Client: What is the target, and where does the binder sit?

Consultant: It is a uroporphyrinogen decarboxylase (URO-D) domain-containing protein from the Terrabacteria group, possibly just one domain of it. The site spans several loops and an adjoining helical surface rich in charged side chains. All structures and binding outcomes here are computed, with no experiment behind them.

Client: The target sequence is: MLSKKERVLAVLEREAVDRPPISAWRHFTESEHDGVDPFVEVMLNWQEKWDFDYMKLQPRASYYEEAFGAEFDYTKYAGVLPTCIKAPIEKESDFDALTEVPGSHNIFQEQAEVIRKIREKVGDEIPIFQTIMCPTSILQKICNINPIGRYREASREDLLVQTMKNHPEKVHHALKVITKTLQNYAEELKKAGTFGVFYGATGLSRDSYLHYSEWEEFVKPYDFEVFEAMRPMKLMVHACGIYVHPEYFAHYPIDILHWPESAIGNPSLDSSKEWLDPKITPMGGCDERLFGQHKEIEINLRTRDAVKRMKDIPFFLAPDCSLALNTYDEELKAFIEAGKETV

The starting binder, a 90-residue minibinder, is: MIKIRLRFELDDDDFIIEIEVSEDGRREWQTYRINGRPYAFRVIIFDNGIILLQLFQFDEDGRLVEYTFFFDKDGKLIDYYEMIYDDYFI

Computed backbone of the complex, before any changes:
Amino acid sequence: MLSKKERVLAVLEREAVDRPPISAWRHFTESEHDGVDPFVEVMLNWQEKWDFDYMKLQPRASYYEEAFGAEFDYTKYAGVLPTCIKAPIEKESDFDALTEVPGSHNIFQEQAEVIRKIREKVGDEIPIFQTIMCPTSILQKICNINPIGRYREASREDLLVQTMKNHPEKVHHALKVITKTLQNYAEELKKAGTFGVFYGATGLSRDSYLHYSEWEEFVKPYDFEVFEAMRPMKLMVHACGIYVHPEYFAHYPIDILHWPESAIGNPSLDSSKEWLDPKITPMGGCDERLFGQHKEIEINLRTRDAVKRMKDIPFFLAPDCSLALNTYDEELKAFIEAGKETV
Amino acid sequence: MIKIRLRFELDDDDFIIEIEVSEDGRREWQTYRINGRPYAFRVIIFDNGIILLQLFQFDEDGRLVEYTFFFDKDGKLIDYYEMIYDDYFI
């Protein structure tokens, strides 16, 4: 029987394994803002309860924006997003005023401390992936523009797209600042002993938000610069939502590509043998929308189908995105059992 | 190719469709018009013979609406639900 770390490393080397490595995650909106120790406790309890092969850490969705001076009201959430009460960028001229944040910033040091405390308890046997967002998604959020919804039509009527058209140089300045800040943070993550990063590419590759030429100018180059600083940590990239063009990432210098095969417009996981660089390990396998709906029978059925389709393709088994806050235990049990009952 | 015939209700009308599905039991996203409105759809035939049909369209507020139908191996409807998902995050 492979250990958790051995199973993860084997699929990264594209080797056959006894079963796919399994994980799942949710937001912890009730305690994510209560400081280091309460968050560490929540993450450890989650891992102890479900015994996942790797951990995706789930810090509050806003922490990267706080480093740039965004402020949020943590008593008022819309879903998993706290209400923004101060945005660093409100007009096109504000893009020029954005300044680099050092890795010593309290926000980044708190995350490094969380990682060290979790590793102290679980040891090196459970790979830890810290959640970060791509520079362009961070820029979107510090403009107080919500990320593109998973299952909604996108709108291009916002300050970011307007500024890309009117003053592309200002957007590039802000992206360079954010990219440098993430490079500073990468050093803190490495010092904390982080195995990898879960990199939210979000829905930026959806044609209804950015045309390919805009994505290629304002997204792709900055992703690559962040990746250079993150090595040798493992790079797990998450594309989010409908019509998200997972094939845009097919030759990214990354280890794992996660996309929602269950979302309309996206390719199946097993089609990846036709378009994904063979060094990149695919990840996904269950429609996250089923959780919280008492759909454990369907969760089991659809997860088993994904595992069957991937029987000859090393992959990471996970829901297509974060789980509903009201996920029931029997739903996660059904998902995990489906992943362990394979072939 | 696997040929299947499915009967379902949508917008108070009954429909019968005949479709061909690859031998792996899947037919990926295509546009299908019902009462003039376009839907994307997907079909999955599971190992136990159950057939899933999913239809998708955007509502007036821009949200994705899912209509999911389950059929037995003979194409008889055995379950149905609708879902609208309004969460913005990863």

In the first trial, what happens to binding with tyrosine in place of the binder's Arg42 and tyrosine in place of its Met83?

Consultant: Predicted binding gets much weaker. Arg42 hydrogen-bonds to the backbone of the target's Glu261 and rests against Ser262, and tyrosine does neither. Tyr83 leaves the target's Arg289 for Gln293. Rigid rings may fit poorly where flexible chains sat. The starting design remains the template, the best so far, on which each mutation is made.

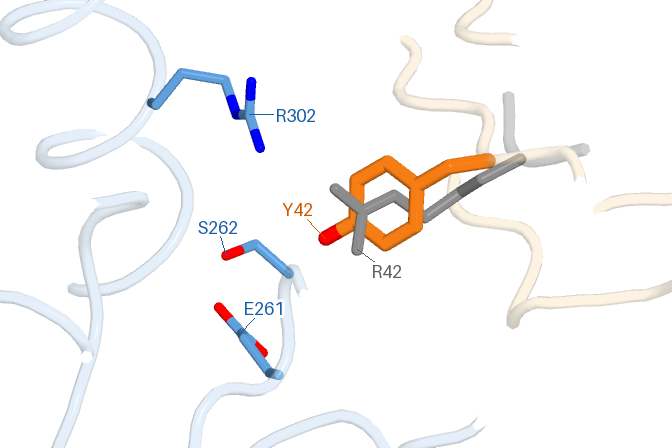
Tyrosine in place of Arg42 near the target's Glu261, Ser262 and Arg302, with the old side chain gray, the new one orange and target residues blue. In every panel, a dashed line is a polar contact in that particular model; a bond that most other predictions lack is treated as absent in the text.

Client: Does phenylalanine in place of Met83, with asparagine in place of Asp86, strengthen binding?

Consultant: No, it is predicted to be far weaker. Phe83 still lies against the target's Arg289, but neutral Asn86 cannot keep the salt bridge to the target's Arg152. Either that loss or the bulkier ring could be responsible.

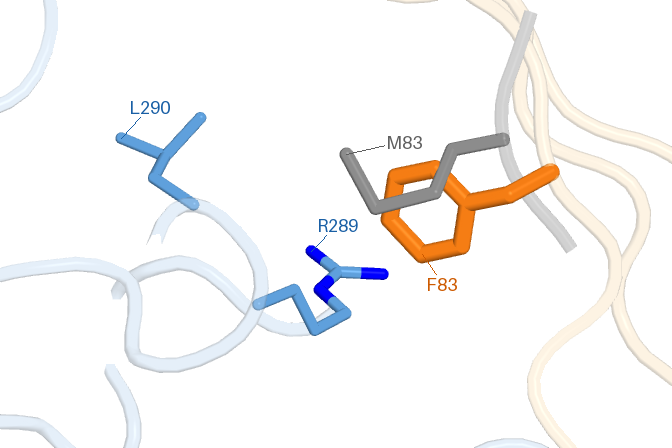
Phenylalanine in place of Met83, beside the target's Arg289 and Leu290.

Client: Does phenylalanine in place of Trp29, with glutamate in place of Gly75, reduce binding?

Consultant: No, predicted binding increases, and this becomes the template. Phe29 stays against the target's Ile264, giving up tryptophan's contact with Ala263 and its hydrogen bond to the Asn266 backbone. Loop position 75 has no lasting target contact either way. The contacts don't explain the gain, and neither mutation can take sole credit.

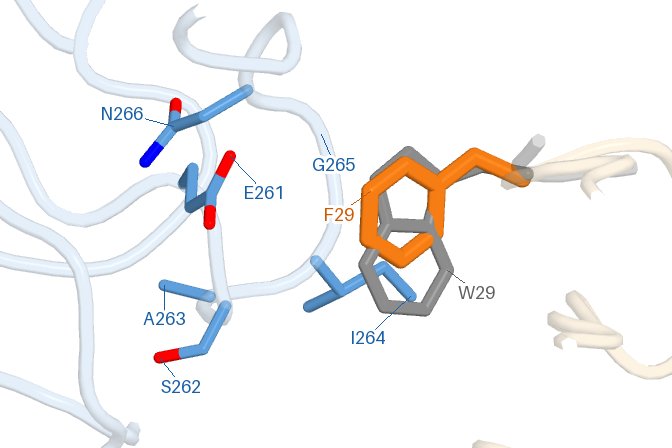
Phenylalanine in place of Trp29, by the target's Ala263, Ile264 and Asn266.

Client: I'd welcome your opinion on methionine in place of Phe29, arginine in place of Glu66 and glutamate in place of Asp86. Does affinity go up or down?

Consultant: Down, in the prediction. Met29 loses the target's Ile264, and Glu86 loses the bridge to Arg152 despite keeping its charge. Arg66 trades a salt bridge with the target's Arg289 for one with Asp287, but brings positive charge near Arg302. The new pairing apparently doesn't cover the losses.

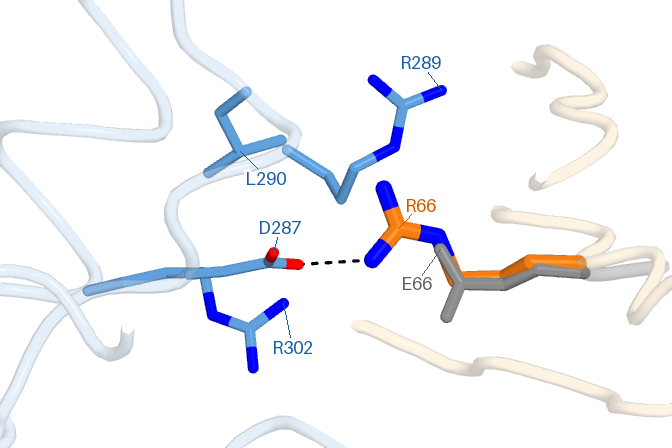
Arginine in place of Glu66, among the target's Asp287, Arg289 and Arg302.

Client: What happens with serine in place of Phe46 and leucine in place of Phe89?

Consultant: Predicted binding drops sharply, and the binder can no longer be placed reliably. In the template, Phe46 covers the target's Leu301, Arg302 and Asp305, while Phe89 touches its Val80 and Arg150. Small, polar serine probably cannot cover that helical patch, though both rings go at once.

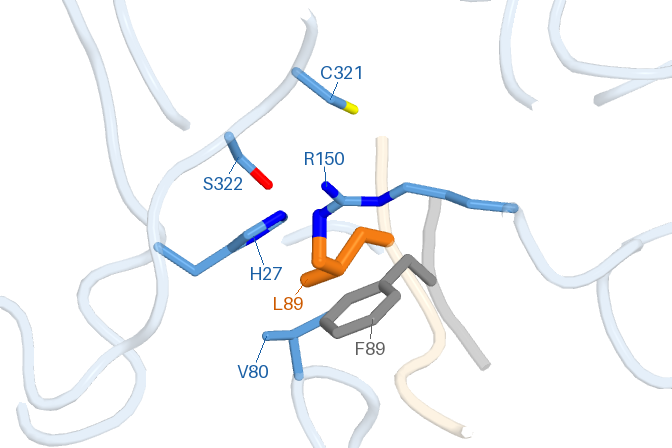
Leucine in place of Phe89, with the target's His27, Val80 and Arg150.

Client: Do methionine in place of Arg63, lysine in place of Tyr81 and methionine in place of Ile90 strengthen binding?

Consultant: No, modelled binding weakens. Met63 replaces a like-charge encounter with the target's Arg152 by packing, and Met90 keeps contact with the target's Met133. Lys81, however, loses tyrosine's packing and hydrogen bond with the target's Glu298 and puts positive charge beside Lys295. That seems the likeliest cost.

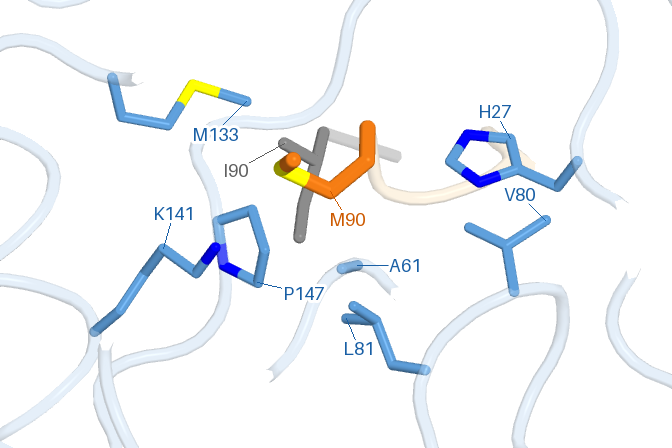
Methionine in place of Ile90, near the target's Val80 and Met133.

Client: Do leucine in place of Arg42, lysine in place of Leu64 and aspartate in place of Glu66 reduce binding?

Consultant: Yes, greatly, by prediction. Leu42 cannot hydrogen-bond to the backbone of the target's Glu261 and Ser262. Lys64 loses the backbone pairing with the target's Tyr151 and the hydrophobic contact with Ile264, and sits near positive Arg289. The binder's Gly62 also loses its backbone bond to Glu153. Asp66 keeps its salt bridge, so I suspect the other two mutations.

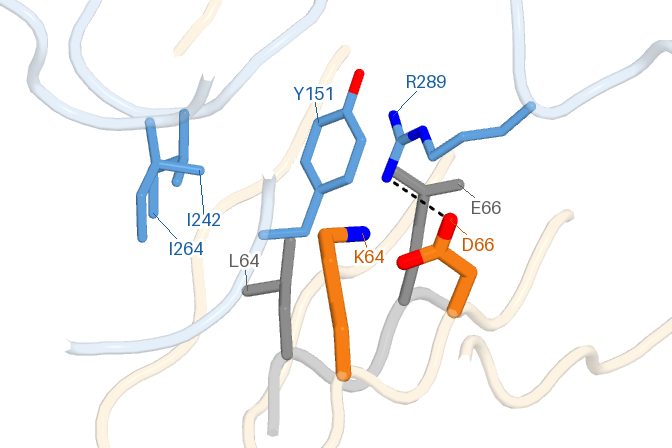
Lysine in place of Leu64 and aspartate in place of Glu66, near the target's Tyr151, Ile264 and Arg289.

Client: Which way does affinity move with glutamate in place of Leu64, glycine in place of Met83 and leucine in place of Phe89?

Consultant: Far down, as predicted, with no dependable bound arrangement. Glu64 would put charge where leucine meets the target's Tyr151 and Ile264. Gly83 has no side chain to lay against the target's Arg289 and may loosen its own strand. Leu89 again removes a ring, but the effects cannot be separated.

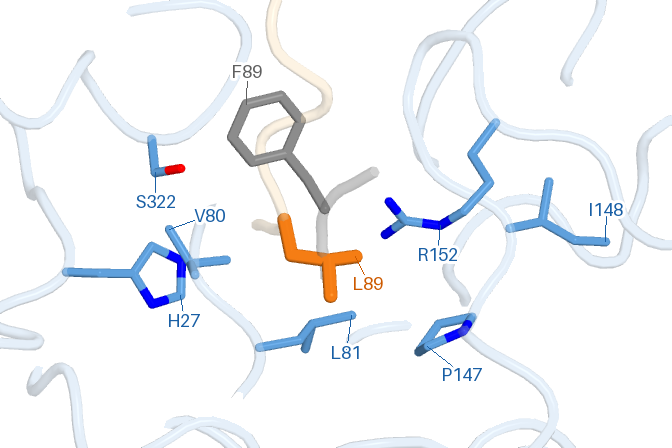
Leucine in place of Phe89, with the target's Val80, Leu81 and Pro147.

Client: What happens with tryptophan in place of Phe29 and valine in place of Phe46?

Consultant: Binding is predicted to get much weaker. The restored tryptophan touches more of the target's loop, from Ala263 to Gly265. But Val46 no longer reaches the target's Arg302, and the neighbouring Asp47 stops packing against Lys308. Extra loop contact seems no substitute for a ring on the helix.

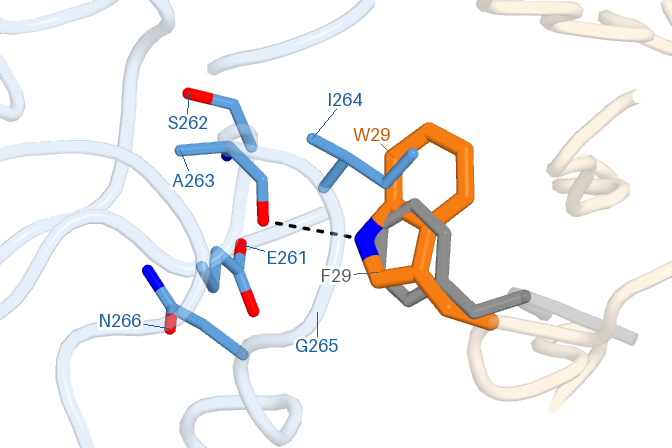
Tryptophan in place of Phe29, along the target's Ala263, Ile264 and Gly265.

Client: Does isoleucine in place of Glu28, with aspartate in place of Phe56, strengthen binding?

Consultant: No, computed binding falls. Glu28 only grazes the target's Ser268, so little direct contact is lost there. Asp56 still meets the target's Ile264, but a carboxylate is probably a poor partner for that hydrocarbon side chain. The binder's Arg26 also loses its salt bridge to the target's Asp305.

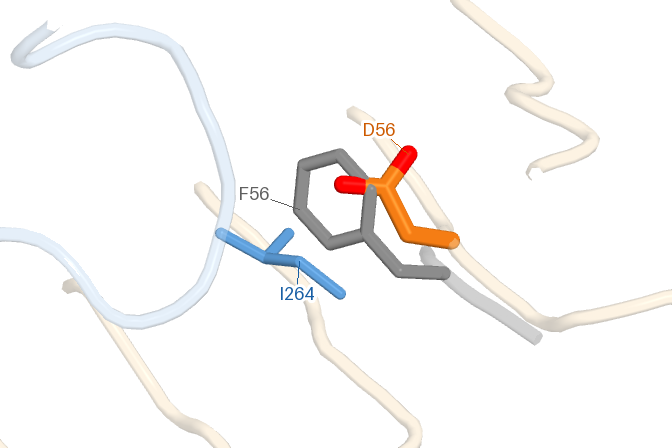
Aspartate in place of Phe56, beside the target's Ile264.

Client: Do isoleucine in place of Phe46, tyrosine in place of Gln54 and tyrosine in place of Leu64 reduce binding?

Consultant: Yes, predicted binding falls steeply, leaving no trustworthy placement. Position 46 loses its ring, while larger side chains arrive at 54, which only brushed the target's Arg302, and at 64, beside its Tyr151 and Ile264. Crowding is plausible, but there are no new contacts to judge by.

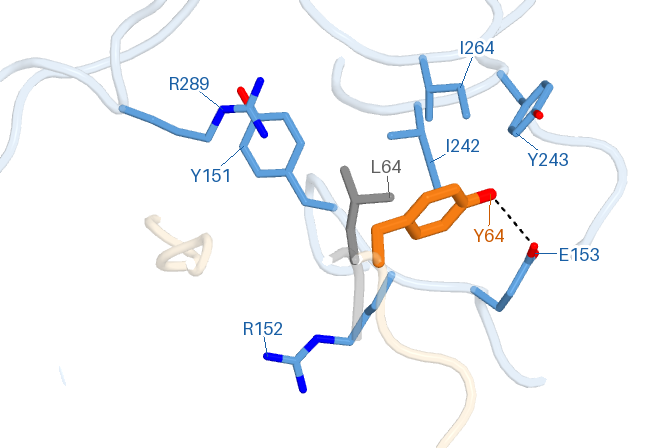
Tyrosine in place of Leu64, near the target's Tyr151, Ile242 and Ile264.

Client: What is your view of alanine in place of Leu64 with phenylalanine in place of Tyr88: up or down?

Consultant: Predicted affinity goes down. Ala64 keeps the backbone bond and packing with the target's Tyr151 but is too short to reach Ile264. Position 88 hardly meets the target with either ring, which points to leucine's reach as what matters.

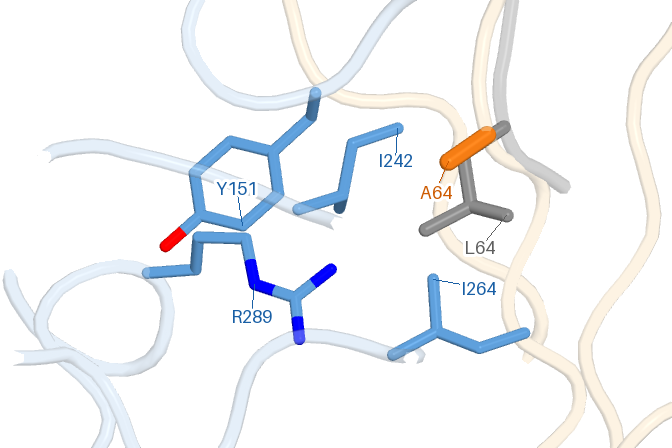
Alanine in place of Leu64, with the target's Tyr151 and Ile264.

Client: What happens with serine in place of Phe58, proline in place of Phe70 and arginine in place of Tyr81?

Consultant: Modelled binding gets far weaker. Ser58 loses the packing against the target's Glu153 and Ile242. Pro70 loses the target's Glu298 and may distort its own strand. Arg81 forms a salt bridge with Glu298, but lies near the target's positive Lys295 and Arg302. One ion pair apparently cannot replace three rings.

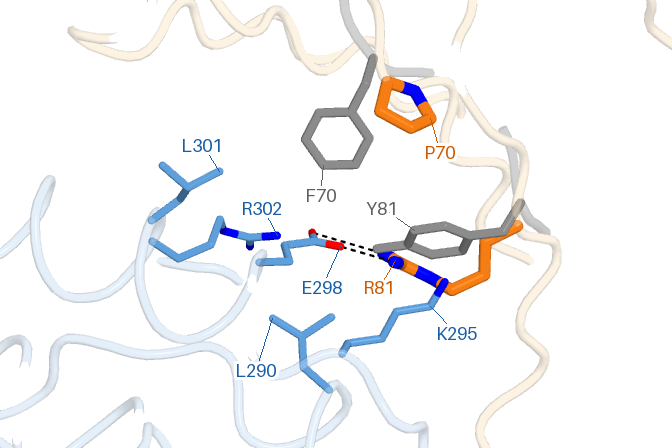
Arginine in place of Tyr81 and proline in place of Phe70, near the target's Lys295, Glu298 and Arg302.

Client: Do asparagine in place of Asp47, methionine in place of Leu52 and aspartate in place of Phe89 strengthen binding?

Consultant: Yes, predicted binding strengthens, and this becomes the template. Asn47 holds the target's Lys308 by a hydrogen bond instead of a salt bridge. Met52 reaches the target's Arg302, where leucine had no lasting contact. Asp89 lets go of the target, so that ring seems dispensable, shifting suspicion to the accompanying mutations in the two Leu89 trials. The gain belongs to the three together.

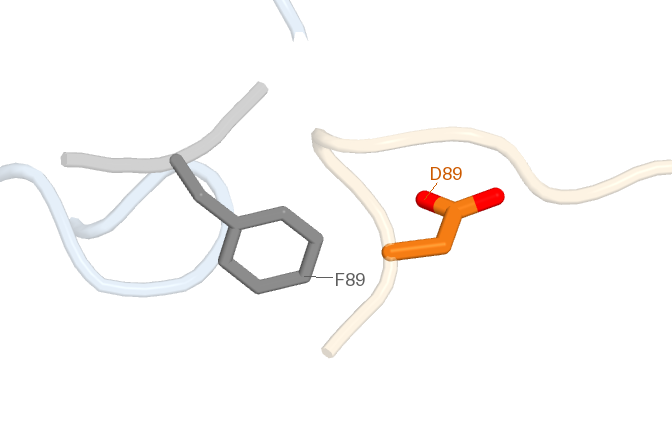
Aspartate in place of Phe89, with the old binder overlaid on the new pose and no target residue near enough to draw.

Client: Do leucine in place of Met52, leucine in place of Gln54 and tyrosine in place of Phe58 reduce binding?

Consultant: Yes, the predicted loss is large. Leu52 still touches the target's Arg302, and position 54 still only skims it. Tyr58 hydrogen-bonds to the target's Glu153 but gives up packing against Arg152, Glu153 and Ile242, while the binder's Arg42 slips off Ser262. The added hydroxyl may displace the ring, although it isn't tested alone.

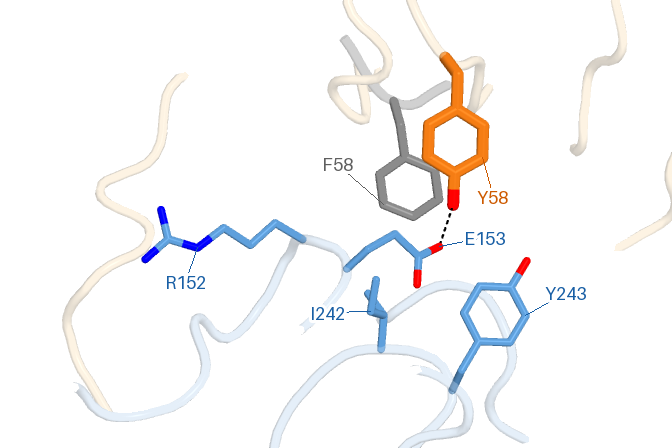
Tyrosine in place of Phe58, among the target's Arg152, Glu153 and Ile242.

Client: Which design is best overall?

Consultant: The one carrying Phe29, Asn47, Met52, Glu75 and Asp89. It is predicted to bind far better than the start, with a confidently modelled interface.

Its sequence is: MIKIRLRFELDDDDFIIEIEVSEDGRREFQTYRINGRPYAFRVIIFNNGIIMLQLFQFDEDGRLVEYTFFFDKDEKLIDYYEMIYDDYDI

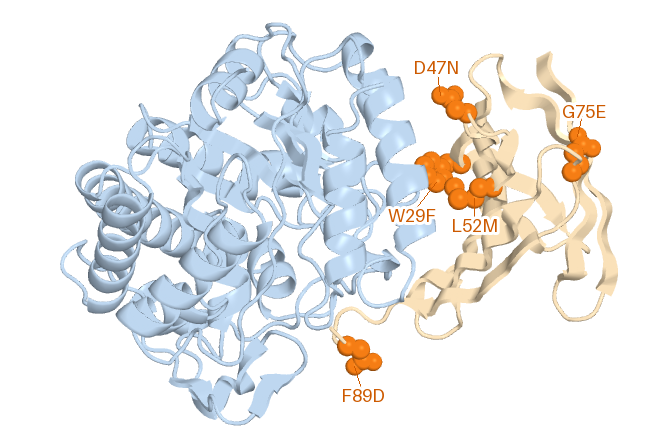
The whole final complex, with the target pale blue, the binder pale orange and side chains that differ from the start as orange spheres.

Client: So what does this target want from a binder?

Consultant: Since mutations always come in groups, each preference is an inference. The predictions favor hydrophobic cover for the target's Ile264, from the binder's Phe29, Phe56 and Leu64, with Phe58 against nearby Ile242. Leu64 and Gly62 also pair their backbones with the target's Tyr151 and Glu153.

On the helical side, they favor the binder's Phe46 over the target's Leu301 and Arg302, Phe70 and Tyr81 against Glu298, and flexible Met83 against Arg289. Useful polar partners appear to be the binder's Arg42 for the backbone around Ser262, Arg26 for Asp305, Glu66 for Arg289, and Asn47 or Asp47 for Lys308. Position 89 needs no ring.

They disfavor shrinking Phe46, putting charge at 56 or 64, making 81 positive, placing a ring at 83, and replacing Arg42, Phe58 or Leu64. A new hydrogen bond or salt bridge seldom seems to repay lost packing.